Researcher: The target is an HNH nuclease domain-containing protein from Pseudomonadota: MSRTTEAERLVVQRVGQGIFREALLAYWGGRCPMTGISDPALLRASHIVPWSQCDNDAHRLDVHNGLLLSALWDAAFDAGLVSFTDDGSVLFSSKLTPDARGVLTSCSTDKLCGLTGAHAVNLRRHRQMYGFCD

The starting antibody Fv is: VH: EVQLVESGGGLVQPGGSLRLSCAASGFTFSESQMHWVRQAPGKGLEWVGWIFVGTRNTNYADSVKGRFTISADTSKNTAYLQMNSLRAEDTAVYYCARAKLLLSESGVFAYYIDYWGQGTLVTVSS VL: DIQMTQSPSSLSASVGDRVTITCRASQDIDDILAWYQQKPGKAPKLLIYSASSLASGVPSRFSGSGSGTDFTLTISSLQPEDFATYYCQQSGAWTSTFGQGTKVEIK

Predicted starting complex, target first:
């Protein structure tokens, strides 16, 4: 197998993810919508439908398939320990420990604002993937 | 079909205020990025600002920052440009425009303006 | 802010000529650049996005090239309907900047 084929694939993924992060920073105003944190080092570009599960490159890079989340919220969302309803209400997995839930909620809003119909399509897939009730 | 119709232009004195409207149809307005671009008589295009309608997040050119505000009303499919503290150099045709996320062959995405309204003239004169 | 410099400011050419317009960005913008055509009294129209991708319905005589800081719009065989002013635009995530425009006049 050619090494350039694998290296080329990794470079395309990196460039695409950098573009996605910049687009999400612009879309979400450089802030986590749950915590208000704006420090770039503490923010993550979180795919709703994960990169590997997207239908095509347009889906992978669509801002409506992403959330700009603080590091803890991103880790919880990416692991399926939290999700959101179509209108932005938080859903917590029963696998999330009470201490972690307490930390997540202590300095956060209880509703994610700024969602659209396109986000709802992606969030439905996220909920299904991780076993959240609709 | 995509349609963008600007309104609200007119004559206003320096220091005055004016609000422009951009009525949109033919696409999902709540999922769009909307731009305002102006063109002074006989001059080139100047970007004014954008709004992501979903989050209401905005950004502005330095020349208008603090004086102009872009907003959107999804129940009316309408974007607005509120212009305050108007100056003679703000005299221009103001276009609203829709940007669409487009993918290049190299896998680079960006928002590009792909539809423009016909513009509305704002004249700032004493 | 990113400055976009077009050259020439204007040119005159005959029908059938090959016309080249350049645009230079003050910093690297990858290929995140668009070209627009504006005819007198009309709104601009998208010709090229991502430096080289032809927008829907645009004739194949239009082409774009370049990346980084130097970009070119080419009209391979100028037609009477191509009398217009052409603008480049950098289309970054945060701000956008137009070039000052290039007016193409048909002799």
């Amino acid at each position: 197998m050619s090494r350039t084929t694998e290296a080329e694939r990794l470079v395309v993924q990196r460039v695409g993810q950098g573009i996605f992060r910049e687009a999400l920073l612009a879309y979400w105003g450089g802030r986590c919508p749950m915590t208000g944190i704006s420090d770039p080092a503490l923010l993550r570009a979180s795919h709703i439908v994960p990169w590997s599960q997207c239908d095509n490159d347009a889906h992978r890079l669509d801002v409506h398939n992403g959330l700009l989340l603080s590091a803890l919220w991103d880790a919880a969302f990416d692991a399926g320990l939290v999700s959101f309803t179509d209108d932005g209400s938080v859903l917590f997995s029963s696998k999330l420990t009470p201490d972690a839930r307490g930390v997540l909620t202590s300095c956060s809003t209880d509703k994610l604002c700024g969602l659209t119909g396109a986000h709802a399509v992606n969030l439905r897939r996220h909920r299904q993937m991780y076993g959240f009730c609709d | 079909e995509v349609q963008l119709v600007e309104s609200g232009g007119g004559l206003v004195q320096p220091g005055g205020s004016l609000r422009l409207s951009c009525a949109a149809s033919g696409f999902t307005f709540s999922e769009s990025q909307m731009h305002w671009v102006r063109q002074a008589p006989g001059k080139g295009l100047e970007w004014v600002g954008w709004i992501f309608v979903g989050t209401r997040n905005t950004n502005y050119a330095d020349s208008v920052k603090g004086r102009f505000t872009i907003s959107a009303d999804t129940s009316k499919n309408t974007a607005y440009l509120q212009m305050n503290s108007l100056r003679a150099e703000d005299t221009a045709v103001y276009y609203c425009a829709r940007a669409k996320l487009l993918l290049s062959e190299s896998g680079v995405f960006a928002y590009y303006i792909d539809y423009w309204g016909q513009g509305t003239l704002v004249t700032v004169s004493s | 802010d990113i400055q976009m410099t077009q050259s020439p400011s204007s040119l005159s050419a005959s029908v059938g000529d090959r016309v080249t317009i350049t645009c230079r960005a003050s910093q690297d913008i990858d290929d995140i650049l668009a070209w627009y055509q504006q005819k007198p009294g009309k709104a601009p129209k998208l010709l090229i996005y991502s430096a080289s991708s032809l927008a829907s319905g645009v004739p194949s005589r239009f082409s774009g090239s370049g990346s980084g800081t130097d970009f070119t719009l080419t009209i391979s065989s100028l037609q009477p309907e191509d009398f217009a002013t052409y603008y480049c635009q950098q289309s970054g995530a945060w701000t956008s900047t137009f070039g000052q425009g290039t007016k193409v006049e048909i002799k």

Where do they meet?

Modeller: Mainly along the target's helix from Ile19 to Trp28, and around Leu61 to Val63 and Thr116 to Ala118. Binder residues are marked VH or VL and numbered sequentially along each chain; unmarked residues are the target's. All structures and outcomes here are predictions, and real binding may differ.

Researcher: Suppose someone swaps in VH T55S/F109L. Is that a predicted upgrade?

Modeller: No, more of a wash. In CDR-H2, VH Ser55 still hydrogen bonds to the Tyr27 backbone but gives up Trp28. In CDR-H3, VH Leu109 keeps Leu61 and loses Asp57 and Ala58. Those lost contacts seem dispensable, but neither mutation is kept.

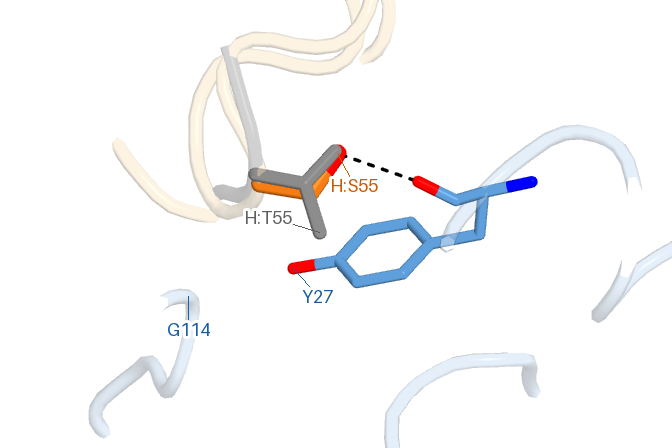
VH T55S near Tyr27 and Gly114, with the old binder laid onto the new pose; old side chains are gray, new ones orange and target residues blue. Each close-up shows one of several predicted models, with close polar atoms joined by dashes; a bond that most other predictions lack is treated as absent in the text.

Researcher: Does VH E31P/L103F hurt predicted binding?

Modeller: Yes, badly, and no reliable pose emerges. VH Glu31 in CDR-H1 lies against Thr116 and Ala118 and hydrogen bonds to the Ala118 backbone, while VH Leu103 only grazes Asp57. Proline lacks glutamate's reach and polar groups, which may matter, though the phenylalanine could also be responsible.

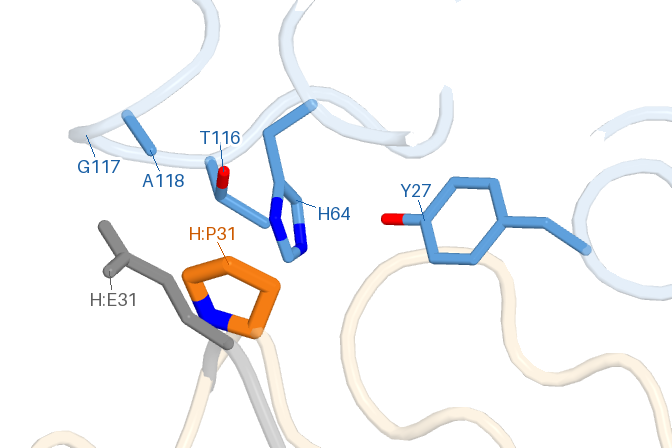
VH E31P laid onto the earlier pose, near Thr116 and Ala118.

Researcher: Is VH G54Y/L101R expected to bind more tightly than the current lead?

Modeller: No, far more weakly, and its placement is uncertain. In the lead, VH Gly54 skims Tyr27, Gly114 and Thr116, and VH Leu101 rests on Asp62. Arginine might seem a natural partner for that aspartate, but either larger side chain could disturb its loop.

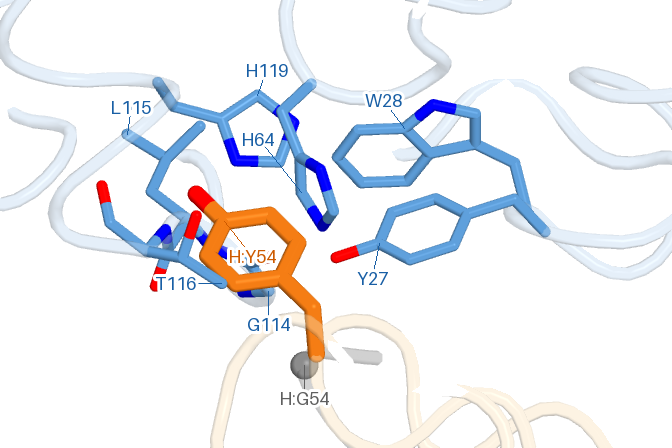
VH G54Y laid onto the earlier pose, near Tyr27, Gly114 and Thr116.

Researcher: Would VH S30D/T55P be an upgrade?

Modeller: Yes, a predicted upgrade, and it becomes the current lead. VH Asp30 settles against Thr116, which serine only brushed. VH Pro55 keeps threonine's packing on Tyr27 and Trp28 without the hydrogen bond, and VH Trp50 leaves Ala26. Proline may stiffen the loop while offering the aromatics a nonpolar ring, but the credit belongs to the pair.

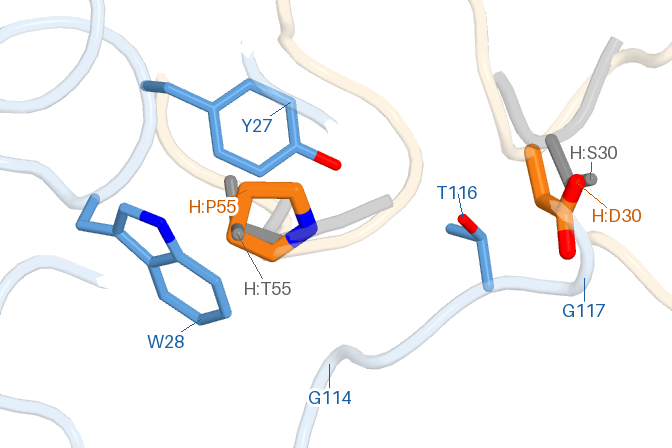
VH T55P and S30D, with Tyr27, Trp28 and Thr116.

Researcher: Does VH F52L hurt?

Modeller: Yes, predicted binding drops. VH Phe52 covers Ala26 and Tyr27, whereas leucine reaches only Tyr27. Both are hydrophobic, so this CDR-H2 position probably needs the breadth of an aromatic ring.

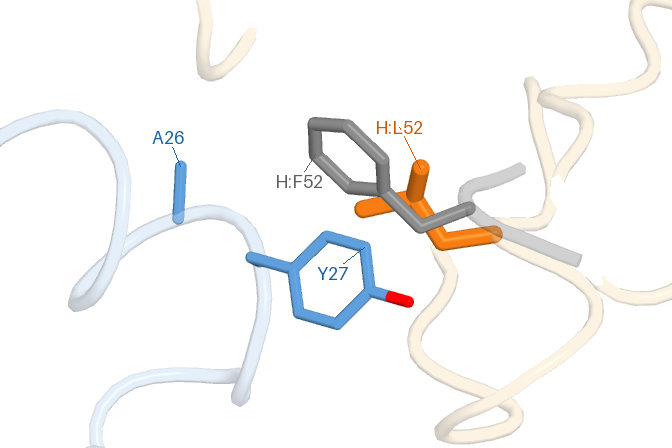
VH F52L beside Ala26 and Tyr27.

Researcher: Does VH P55Y with VL W94M bind more tightly than the current lead?

Modeller: No, it is predicted to be much weaker, with no dependable pose. The mutations replace the compact VH Pro55 on Tyr27 and Trp28, and VL Trp94 of CDR-L3, which packs on Leu25 and Ala26 and hydrogen bonds to Glu22. Tyrosine may crowd its site, and methionine lacks tryptophan's flat ring and donor.

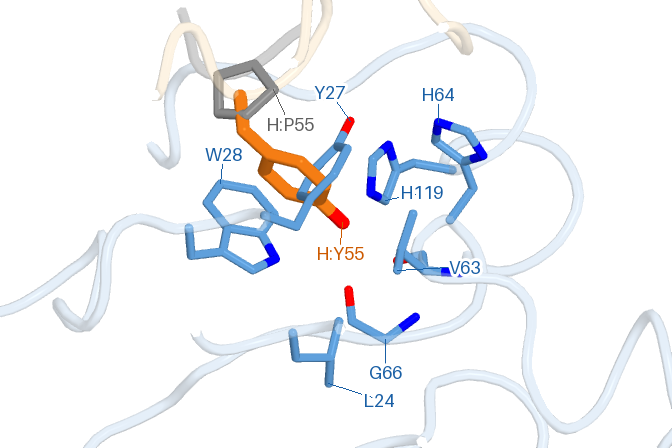
VH P55Y laid onto the earlier pose, near Tyr27 and Trp28.

Researcher: Suppose we take VH E31D/P55T. An upgrade?

Modeller: No, a predicted downgrade. VH Thr55 recovers its hydrogen bond to Tyr27, and VH Trp50 returns to Ala26. VH Asp31 hydrogen bonds to Thr116 but loses glutamate's packing on His64, Thr116 and Ala118 and its bond to the Ala118 backbone. The shorter reach may be the cost, or the missing proline, or both.

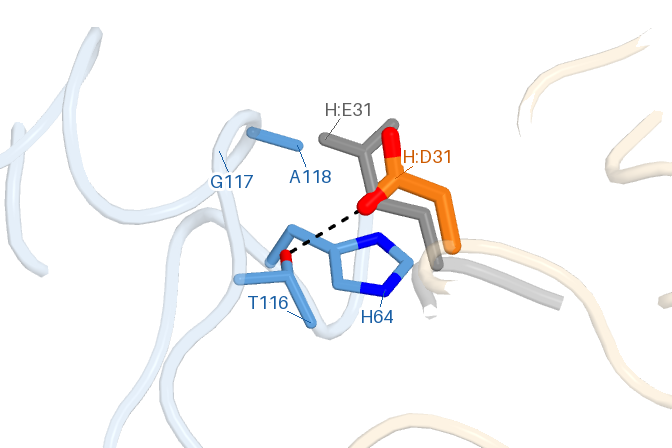
VH E31D with His64, Thr116 and Ala118.

Researcher: Does VH F52P/L101G hurt?

Modeller: Yes, severely in the prediction, which finds no convincing pose. The aromatic ring on Ala26 and Tyr27 goes, as does VH Leu101's light touch on Leu61, Asp62 and Val63. Proline and glycine could also reshape their loops.

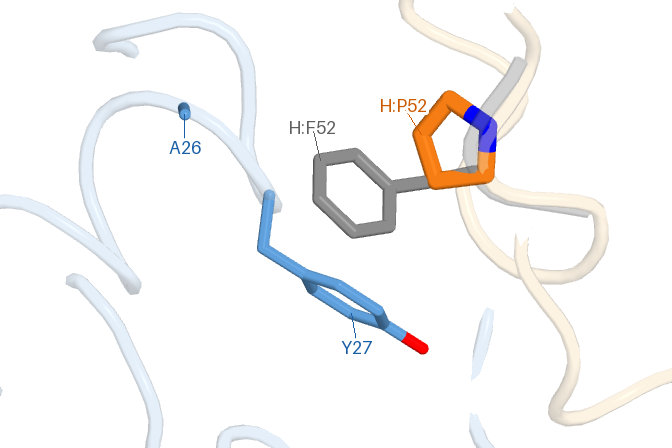
VH F52P laid onto the earlier pose, beside Ala26 and Tyr27.

Researcher: Does VH F52W/A110M bind more tightly than the current lead?

Modeller: Yes, as modelled, and both mutations carry forward. VH Trp52 keeps Tyr27 and trades Ala26 for Val63. VH Met110 grazes Ile19, where alanine had no steady contact. Around them, VH Trp50 regains Ala26, VH Phe109 exchanges Ala58 for Ile19, and VH Tyr111 hydrogen bonds to the Val63 backbone, though VH Pro55 loses Trp28. The larger side chains plausibly fit this hydrophobic surface better, but their shares can't be separated.

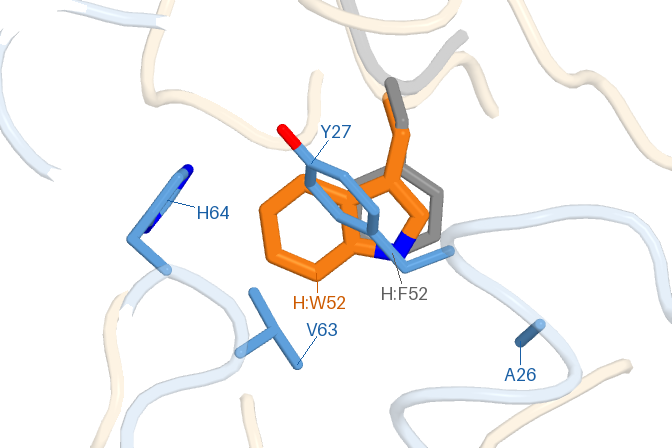
VH F52W with Ala26, Tyr27 and Val63.

Researcher: Would VH Y111L with VL W94Y be an upgrade?

Modeller: No, a computed downgrade. VH Leu111 loses both tyrosine's packing and its hydrogen bond at Val63. VL Tyr94 holds Leu25 and Ala26 but drops Gly29. VH Phe109 also slides from Ile19 to Asp57 and Ala58, which VH Leu103 leaves. Both positions may prefer their larger side chains.

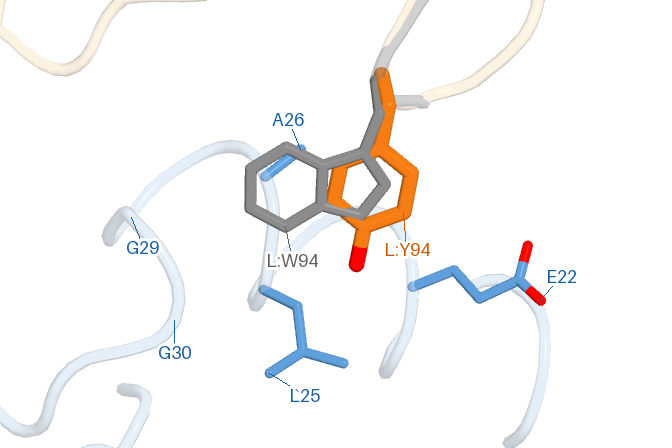
VL W94Y with Leu25, Ala26 and Gly29.

Researcher: Does VH G54R/Y111W hurt?

Modeller: No, predicted binding is essentially unchanged, so the lead stays. VH Arg54 lies along Gly114, Leu115 and Thr116. VH Trp111 spreads over Ala23, Asp62 and Val63 without tyrosine's hydrogen bond. VH Leu101 gains Asp62 and VL Trp94 bonds to Glu22, but VH Asp30 loses Thr116 and VH Glu31 loses His64. Gains and losses appear to cancel.

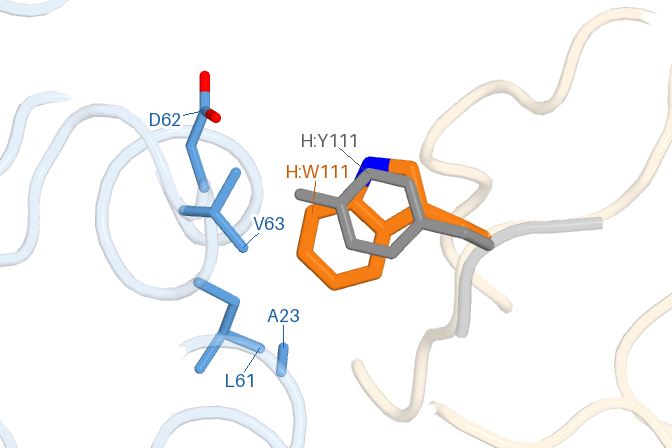
VH Y111W with Ala23, Asp62 and Val63.

Researcher: Does VL A93L bind more tightly than the current lead?

Modeller: Yes, it is predicted to, and it takes over as lead. Alanine meets only Glu22, while VL Leu93 extends to Ala23. The pose shifts: VH Pro55 and VH Asn57 gain Trp28 and VH Phe109 gains Ala23, while VH Glu31 leaves His64 and VH Leu103 leaves Asp57 and Ala58. This single mutation seems to seat the binder more fully on the helix.

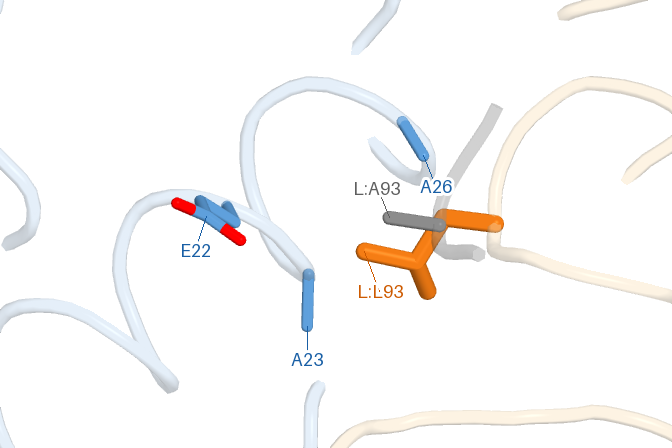
VL A93L with Glu22, Ala23 and Ala26.

Researcher: Suppose someone tries VH G54L/L101I. An upgrade?

Modeller: No, a large predicted downgrade. VH Leu54 packs on Gly114, Leu115 and Thr116, and VH Leu103 gains Leu61. However, VH Asp30 loses Thr116, VH Pro55 and VH Asn57 lose Trp28, and VH Ile101 gives up leucine's faint contact with Val63. Arginine at VH 54 touched the same residues without a net loss, so bulk alone is a poor explanation. Losing Trp28 or altering CDR-H3 may matter more.

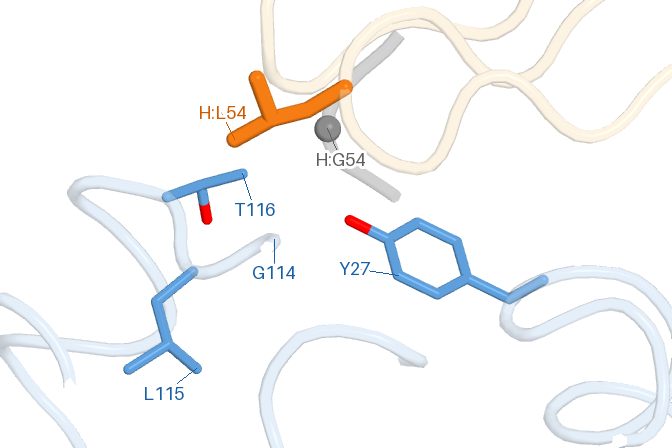
VH G54L with Gly114, Leu115 and Thr116.

Researcher: Does VH D30H/P55V hurt?

Modeller: Yes, modelled binding weakens. VH His30 still meets Thr116, and VH Val55 keeps Tyr27 and Trp28 while adding Gly114, though VH Asn57 loses Trp28. Such similar contacts explain little; proline's rigidity or aspartate's charge may be missed.

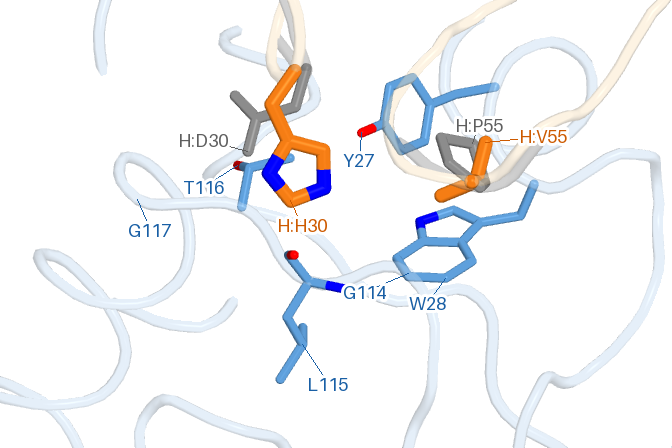
VH P55V and D30H, with Tyr27, Trp28, Gly114 and Thr116.

Researcher: Does VH W52G bind more tightly than the current lead?

Modeller: No, predicted binding is weaker. Tryptophan packs on Tyr27, and glycine makes no lasting contact. Like the leucine trial, this points to a need for a broad ring there.

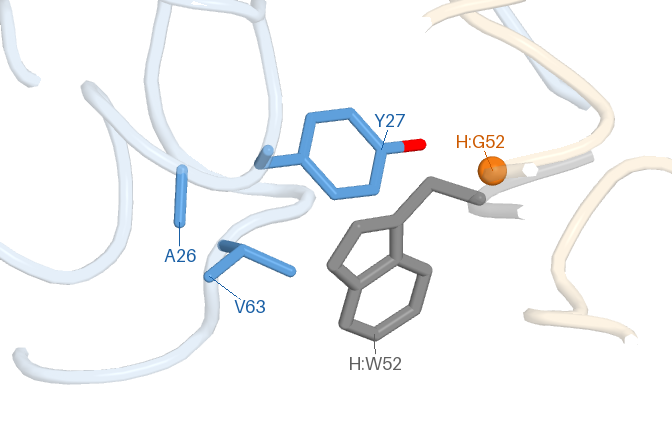
VH W52G with Ala26, Tyr27 and Val63.

Researcher: Which design is best overall?

Modeller: The one carrying VH S30D/F52W/T55P/A110M and VL A93L. Its interface is confidently modelled, and it is predicted to bind far better than the start.

Its sequence is: VH: EVQLVESGGGLVQPGGSLRLSCAASGFTFDESQMHWVRQAPGKGLEWVGWIWVGPRNTNYADSVKGRFTISADTSKNTAYLQMNSLRAEDTAVYYCARAKLLLSESGVFMYYIDYWGQGTLVTVSS VL: DIQMTQSPSSLSASVGDRVTITCRASQDIDDILAWYQQKPGKAPKLLIYSASSLASGVPSRFSGSGSGTDFTLTISSLQPEDFATYYCQQSGLWTSTFGQGTKVEIK

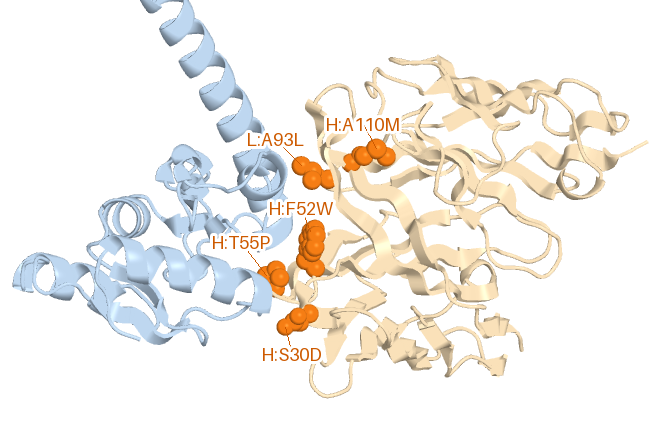
The final complex, target pale blue and binder pale orange, with side chains that differ from the start as orange spheres.

Researcher: What does this target want from a binder?

Modeller: The predictions favor nonpolar coverage of the helix from Ile19 to Trp28. The firmest evidence, from single mutations, supports a large aromatic at VH 52 against Tyr27 and leucine at VL 93 against Glu22 and Ala23. The best design also places VH Pro55 on Tyr27 and Trp28, VL Trp94 on Leu25 and Ala26, and VH Phe109 on Ile19 and Ala23, though leucine there was tolerated early on. Polar side chains hold the edges: VH Asn57 bonds to the Ala26 backbone, VH Glu31 to the Ala118 backbone, and VH Asp30 rests on Thr116.

The predictions disfavor shrinking VH 52. More tentatively, since these changes came in pairs, avoid shortening VH Glu31, replacing VH Pro55, VH Leu101 or VL Trp94, or losing the aromatic at VH 111. Extra contacts around Gly114 and Leu115 bring no evident predicted benefit.